Changing a nanobody against a CSD domain-containing protein

The target is a CSD domain-containing protein from the PVC group.

Target sequence: MPTGRVKWFDPKKGYGFIVGEAGQDVFVHYTSIQGEGFRALKDGETVTYELVKGQKGDQAKNVIRGRDTSAGPEPSTGPEESSAPTSSC

Starting nanobody, numbered sequentially along the chain: QVQLVESGGALVQPGGSLRLSCAASGRPFSDLYFRWYRQAPGKEREWVAYISRGSIFTLYEDSVKGRFTISRDDARNTVYLQMNSLKPEDTAVYYCAASEPYGYGTVYYWGQGTQVTVSS

Here is the predicted structure of the unmutated complex.
Amino acid sequence: MPTGRVKWFDPKKGYGFIVGEAGQDVFVHYTSIQGEGFRALKDGETVTYELVKGQKGDQAKNVIRGRDTSAGPEPSTGPEESSAPTSSC
Amino acid sequence: QVQLVESGGALVQPGGSLRLSCAASGRPFSDLYFRWYRQAPGKEREWVAYISRGSIFTLYEDSVKGRFTISRDDARNTVYLQMNSLKPEDTAVYYCAASEPYGYGTVYYWGQGTQVTVSS
Repeated sequence: MPTGRVKWFDPKKGYGFIVGEAGQDVFVHYTSIQGEGFRALKDGETVTYELVKGQKGDQAKNVIRGRDTSAGPEPSTGPEESSAPTSSC
Repeated sequence: QVQLVESGGALVQPGGSLRLSCAASGRPFSDLYFRWYRQAPGKEREWVAYISRGSIFTLYEDSVKGRFTISRDDARNTVYLQMNSLKPEDTAVYYCAASEPYGYGTVYYWGQGTQVTVSS
């Protein structure tokens, strides 16, 4: 499931946008936010979601609030510059 | 209306560094979200980096992570893209884009672009 960061969310209007993994805006309605209590998101909050192509554009469903529960930083994202040129891939 | 003017594009050698600037006017700078895009010859425009209002977070396309840094100076109404360890594949016209906090579709304001050429 994709991970994104909340661009903004208006709790009075009940919707906002997530910035997806390719920098795109993804619409989120409060009814798609999972969990109890606040049906709202905070700016910059990390979420996981299901990306759905709707007739109005990209939408988020099954939005789960909170920290990355499955997407820890990969060690390879900050390697030393001494990468071997003979990497077998 | 938001007006965006990029500057700082240049010819640089591989491994070099360059800082692009994007001056914004026409709307309160603190209300805007910024992105950098680039378009290489014969390719589609691709997203490079994103910075939120208040610099709460930044995002980068995988090929530039660790080499490029987006930042904003709200006092100067300017967004920067610091590009280090430049490679020939970074050659492109770089565009600054801005969006507002509210909107049902993506309404982007675009600059005219600045040319970056990485060549020996």

All structures and binding outcomes here are computed rather than measured.

Relative to the starting design, S99D + Y102P is predicted to bind better. Binder Ser99 hydrogen-bonds to target Lys7, whereas Asp99 forms a salt bridge with it, despite lying near the target's negative Asp25. Pro102 packs against target Trp8, which Tyr102 only grazes. Either gain may offset the loss of two links, from binder Tyr33 to the target's Lys7 backbone and from binder Arg53 to target Asp43. This variant becomes the running best.

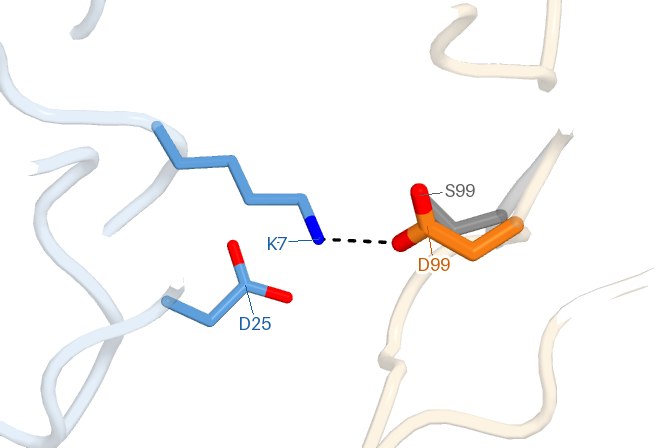
S99D is shown with the old side chain gray, the new one orange, and target Lys7 and Asp25 blue. Here and below, any dashes link polar atoms that lie close in one sampled model; the text counts only contacts that most of the models share.

The binder is next modified through F57Y + L59Y, and its predicted affinity falls sharply. In CDR2, Phe57 packs against target Arg5, Val6, Val19 and Gly44, and Leu59 against Val19. The variant cannot be placed reliably, but the added hydroxyls and bulk may suit this partly nonpolar patch poorly.

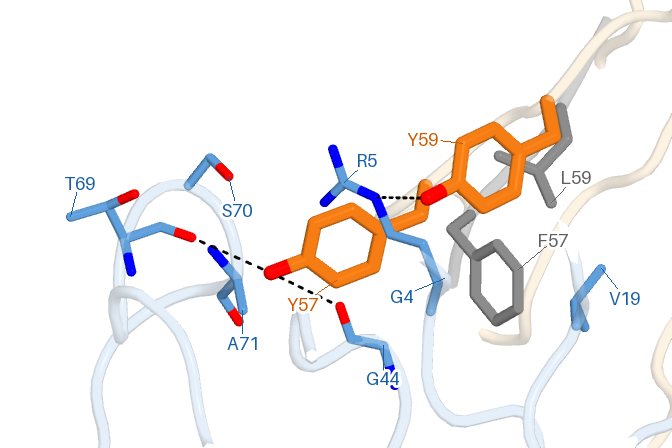
F57Y + L59Y is shown with target residues including Arg5, Val19 and Gly44.

F57L + G103N is expected to disfavor complex formation. Of the phenylalanine's partners, Leu57 keeps only target Arg5. Binder Leu59 also reaches Arg5, but binder Ile56 loses target Asp43. Position 103 in CDR3 skims target Phe17 either way, so the missing ring is the likelier cause.

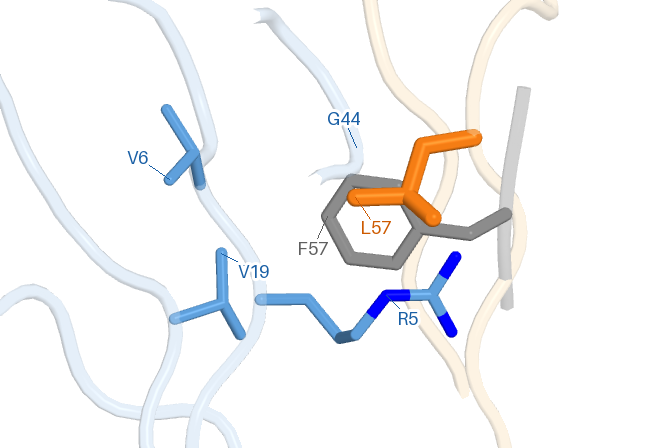
F57L is shown with target Arg5, Val6, Val19 and Gly44.

Against the running best, the Y50L variant loses on predicted affinity. Both side chains at this CDR2 position rest on target Val19. Binder Tyr33 and Arg53 recover their polar links, but Tyr33 stops packing against target Trp8. A ring at position 50 may help arrange the surrounding contacts.

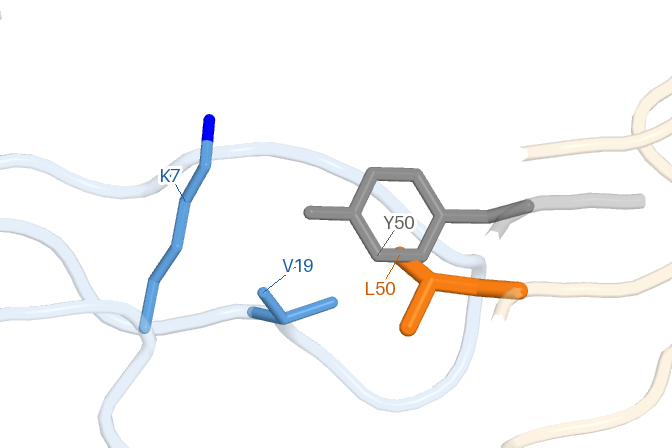
Y50L is shown with target Lys7 and Val19.

With the running best as the baseline, R35N + F57Y greatly lowers computed affinity. Arg35 in CDR1, though close to the target's positive Lys7, forms a salt bridge with target Asp25 and a hydrogen bond to the backbone of target Gly23. A short, neutral asparagine cannot supply that bridge. However, no dependable pose emerges, and Tyr57 may share the blame.

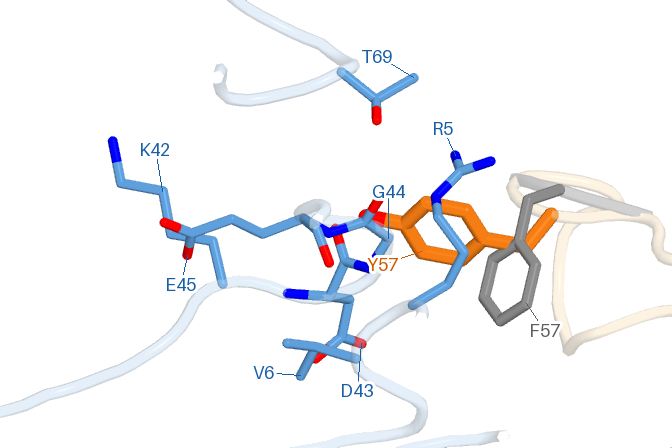
F57Y, laid onto the earlier design's pose, is shown with target residues including Arg5, Val6 and Gly44.

If Y33D + I56Y goes ahead, the running best is expected to remain the better binder. Tyr33 in CDR1 lies against target Lys7 and Trp8, while Asp33 hardly reaches Lys7. In CDR2, Tyr56 trades the isoleucine's packing on target Asp43 for a glancing contact with target Arg5. Either loss could matter.

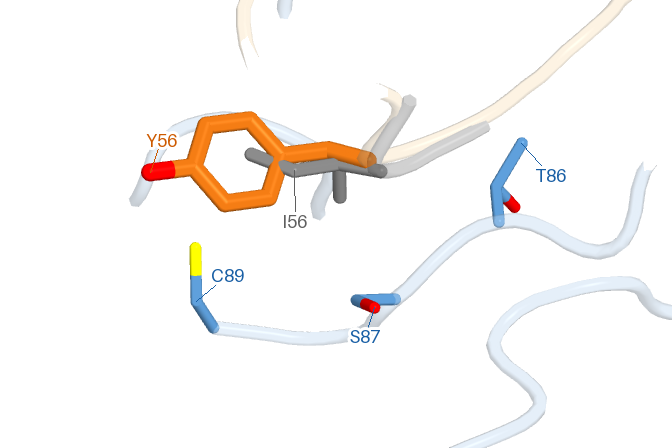
I56Y is shown with target Thr86, Ser87 and Cys89, the old binder laid onto the new pose.

Relative to the running best, F57L + Y104Q is predicted to bind worse. Leu57 again holds only target Arg5, with the same shifts at binder Leu59 and Ile56. Neither residue at CDR3 position 104 makes a lasting contact. This recurrence with a different second change strengthens the inference that the broad Phe57 ring matters.

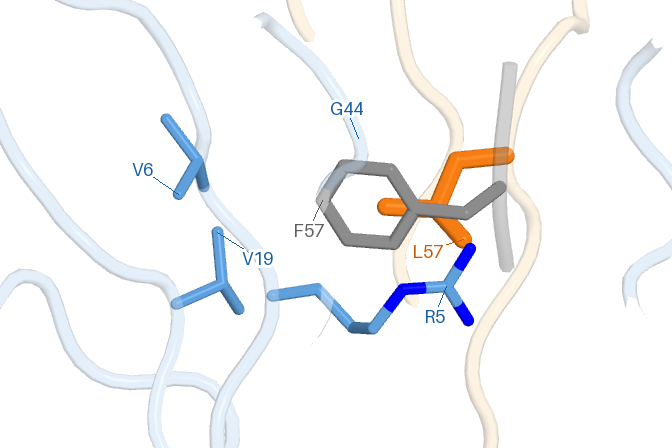
F57L appears beside target Arg5, Val6, Val19 and Gly44.

When the binder is modified through Y50D + F57D, its computed affinity falls steeply. Two rings that meet target Val19 become short, charged groups, and the resulting pose is uncertain. Burying carboxylates against nonpolar surface is generally costly, which may explain the result.

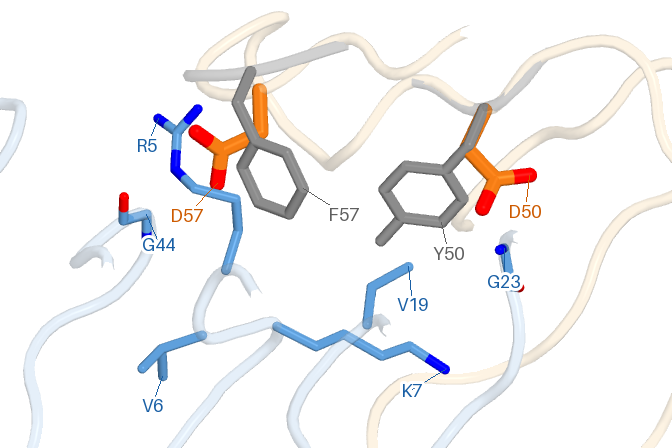
Y50D + F57D, laid onto the earlier design's pose, is shown with target residues including Arg5, Lys7 and Val19.

Y50V + P102F is predicted to disfavor complex formation. Val50 scarcely reaches target Val19, and Phe102 loses the proline's hold on target Trp8. The binder shifts, restoring the polar links of its Tyr33 and Arg53 and bringing its Leu59 onto target Arg5, but Tyr33 also leaves Trp8. As with Y50L, the recovered links apparently do not repay the lost packing.

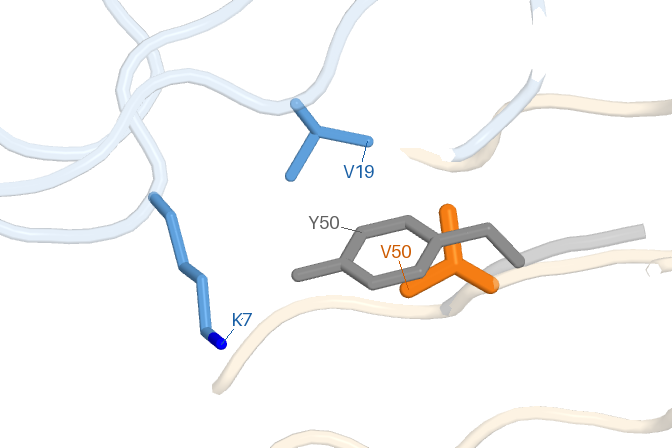
Y50V is shown with target Lys7 and Val19.

Against the running best, the Y33Q variant loses heavily on modelled affinity. This single change removes the ring that packs against target Lys7 and Trp8, and leaves no trustworthy pose. Glutamine can still form hydrogen bonds, so the aromatic surface is probably what this site needs.

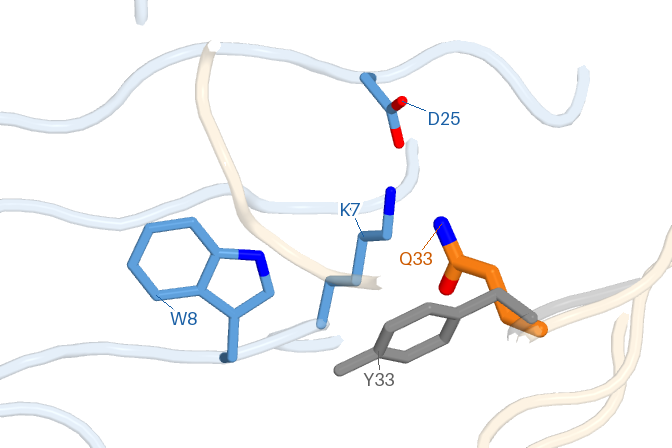
Y33Q, laid onto the earlier design's pose, is shown with target Lys7, Trp8 and Asp25.

With the running best as the baseline, Y104R + T106S keeps predicted affinity about level. Neither original CDR3 residue holds a steady contact. Arg104 merely brushes target Phe17 and Ser106 gains no partner, so the interface changes little. The variant is not carried forward.

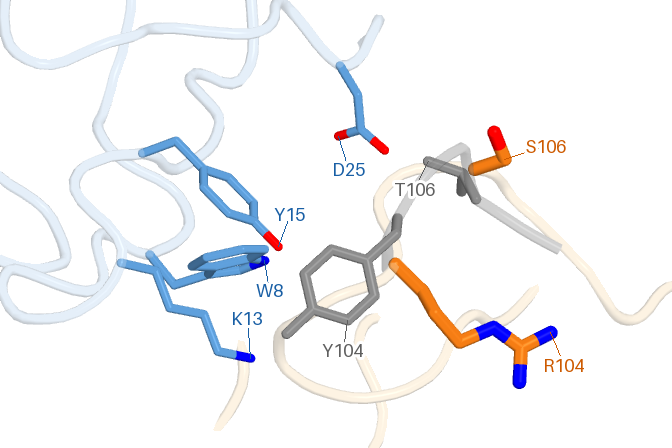
Y104R + T106S is shown with target Trp8, Lys13, Tyr15 and Asp25.

If R35G + I56Y goes ahead, the running best is predicted to be the better binder by far. Glycine has no side chain to replace the arginine's bonds to target Gly23 and Asp25, and the isoleucine that meets target Asp43 is also gone. The complex is too uncertain to interpret, and the two changes cannot be separated.

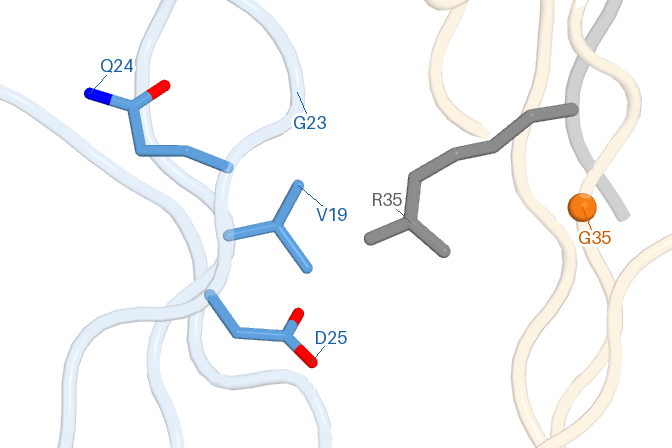
R35G is shown with target Val19, Gly23, Gln24 and Asp25.

Relative to the running best, L59W is expected to bind worse. Binder Leu59 packs only against target Val19, while Trp59 spreads over target Arg5, Val19, Gly20 and Glu21. The contacts do not explain the outcome, a reminder that a wider footprint need not help.

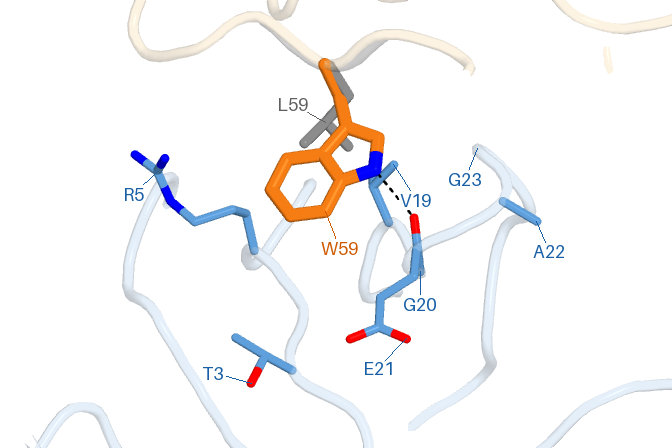
L59W is shown with target residues including Arg5, Val19, Gly20 and Glu21, the old binder laid onto the new pose.

The binder is then modified through Y33D + Y104M, and its modelled affinity falls. Asp33 again gives up the packing on target Lys7 and Trp8, while Met104 adds only a light touch on target Phe17. A negative charge at position 33 seems a poor substitute for the ring, even near a lysine.

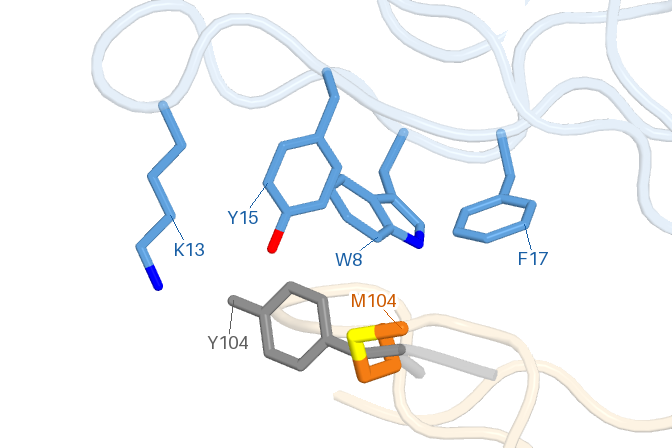
Y104M is shown with target Trp8, Lys13, Tyr15 and Phe17.

Y50K + Y104G is expected to disfavor complex formation strongly. Tyr50 covers target Val19, whereas Tyr104 has no stable partner. Lys50 would put a positive charge by that nonpolar residue and near target Lys7, though Gly104 could also loosen CDR3. Without a reliable pose, both remain conjectures.

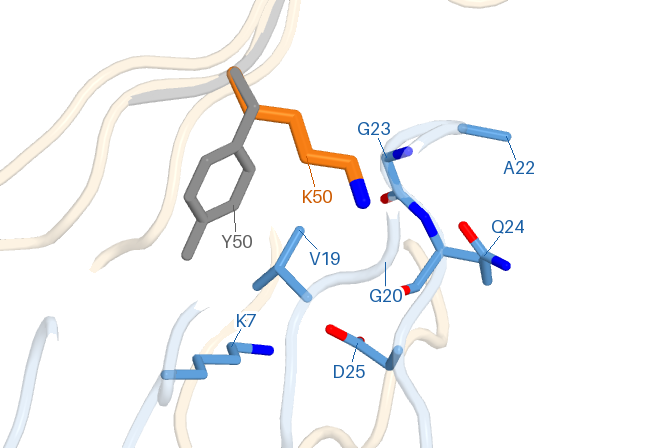
Y50K, laid onto the earlier design's pose, is shown with target residues including Lys7, Val19 and Asp25.

Against the running best, the Y50F variant wins on predicted affinity. Phe50 keeps the packing on target Val19, and binder Tyr33 regains its hydrogen bond to the target's Lys7 backbone, this time without leaving target Trp8. Considered alongside the aliphatic and charged replacements, this suggests that the site prefers a ring without a hydroxyl. The variant becomes the running best.

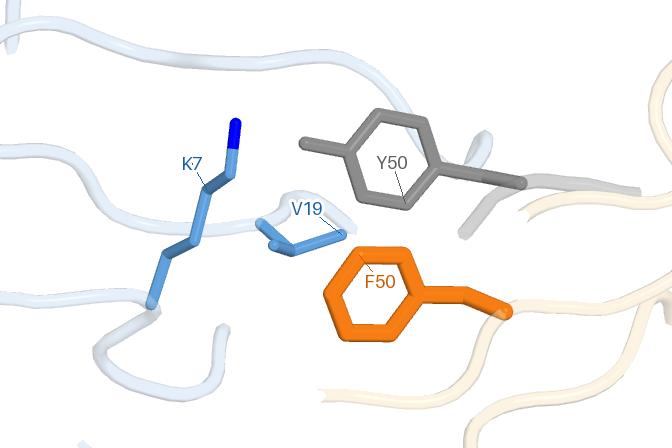
Y50F is shown with target Lys7 and Val19.

With the running best as the baseline, P102G + T106I raises computed affinity. Thr106 only grazes target Asp25, but the larger, nonpolar Ile106 packs against both Asp25 and target Phe17. Gly102 gives up target Trp8 and just brushes target Tyr15. The new packing plausibly drives the gain, although glycine's flexibility may help the loop settle. Both changes are carried forward.

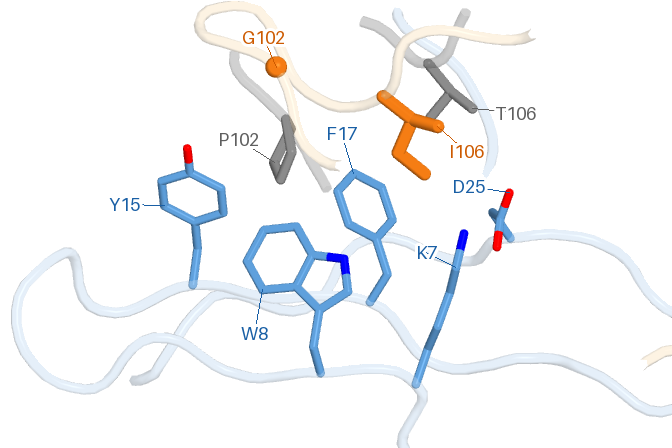
P102G + T106I is shown with target Lys7, Trp8, Tyr15, Phe17 and Asp25.

If I106R + Y108K goes ahead, the running best is expected to stay the better binder. Arg106 loses target Phe17 and hardly meets target Asp25, while Lys108, also in CDR3, loses the tyrosine's hydrogen bond to Asp25. Neither positive charge forms a salt bridge in return, which probably explains the decline.

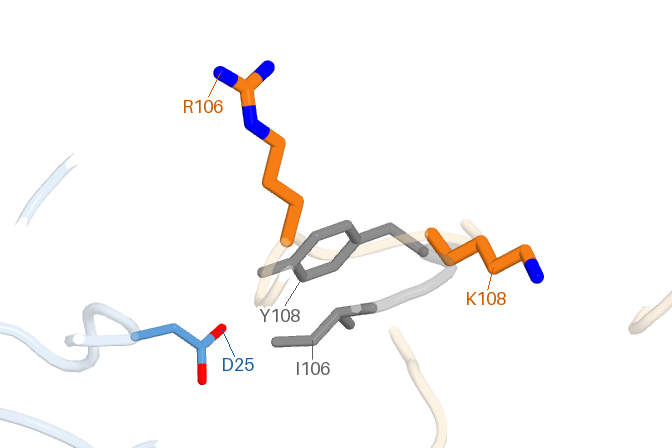
I106R + Y108K is shown with target Asp25, the old binder laid onto the new pose.

The best design overall carries Y50F + S99D + Y102G + T106I. It is predicted to bind far better than the start, and its modelled interface is moderately confident.

Final sequence: QVQLVESGGALVQPGGSLRLSCAASGRPFSDLYFRWYRQAPGKEREWVAFISRGSIFTLYEDSVKGRFTISRDDARNTVYLQMNSLKPEDTAVYYCAADEPGGYGIVYYWGQGTQVTVSS

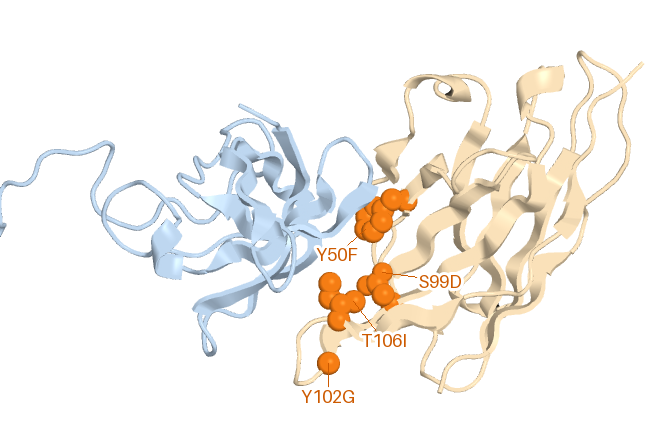
The final complex is shown with the target pale blue, the binder pale orange, and side chains that differ from the start as orange spheres.

The predictions favor a binder that lays aromatic rings across the target's strands: Tyr33 on target Lys7 and Trp8, Phe50 on target Lys7 and Val19, and Phe57 on target Arg5, Val6 and Gly44. Around these, they favor aliphatic side chains of moderate size, with Leu59 on target Arg5 and Val19 and Ile106 on target Phe17. Framework Trp47 covers target Ala22 and Gly23, but is untested.

The favored polar groups have definite partners: binder Asp99 pairs with target Lys7, and binder Arg35 and Tyr108 with target Asp25. The evidence for these, as for Phe57 and Ile106, comes from paired changes. Binder position 104 appears more tolerant. The predictions argue against shrinking or charging the central rings, enlarging Leu59, removing Arg35, or trading established contacts for a charge merely because an opposite charge lies nearby.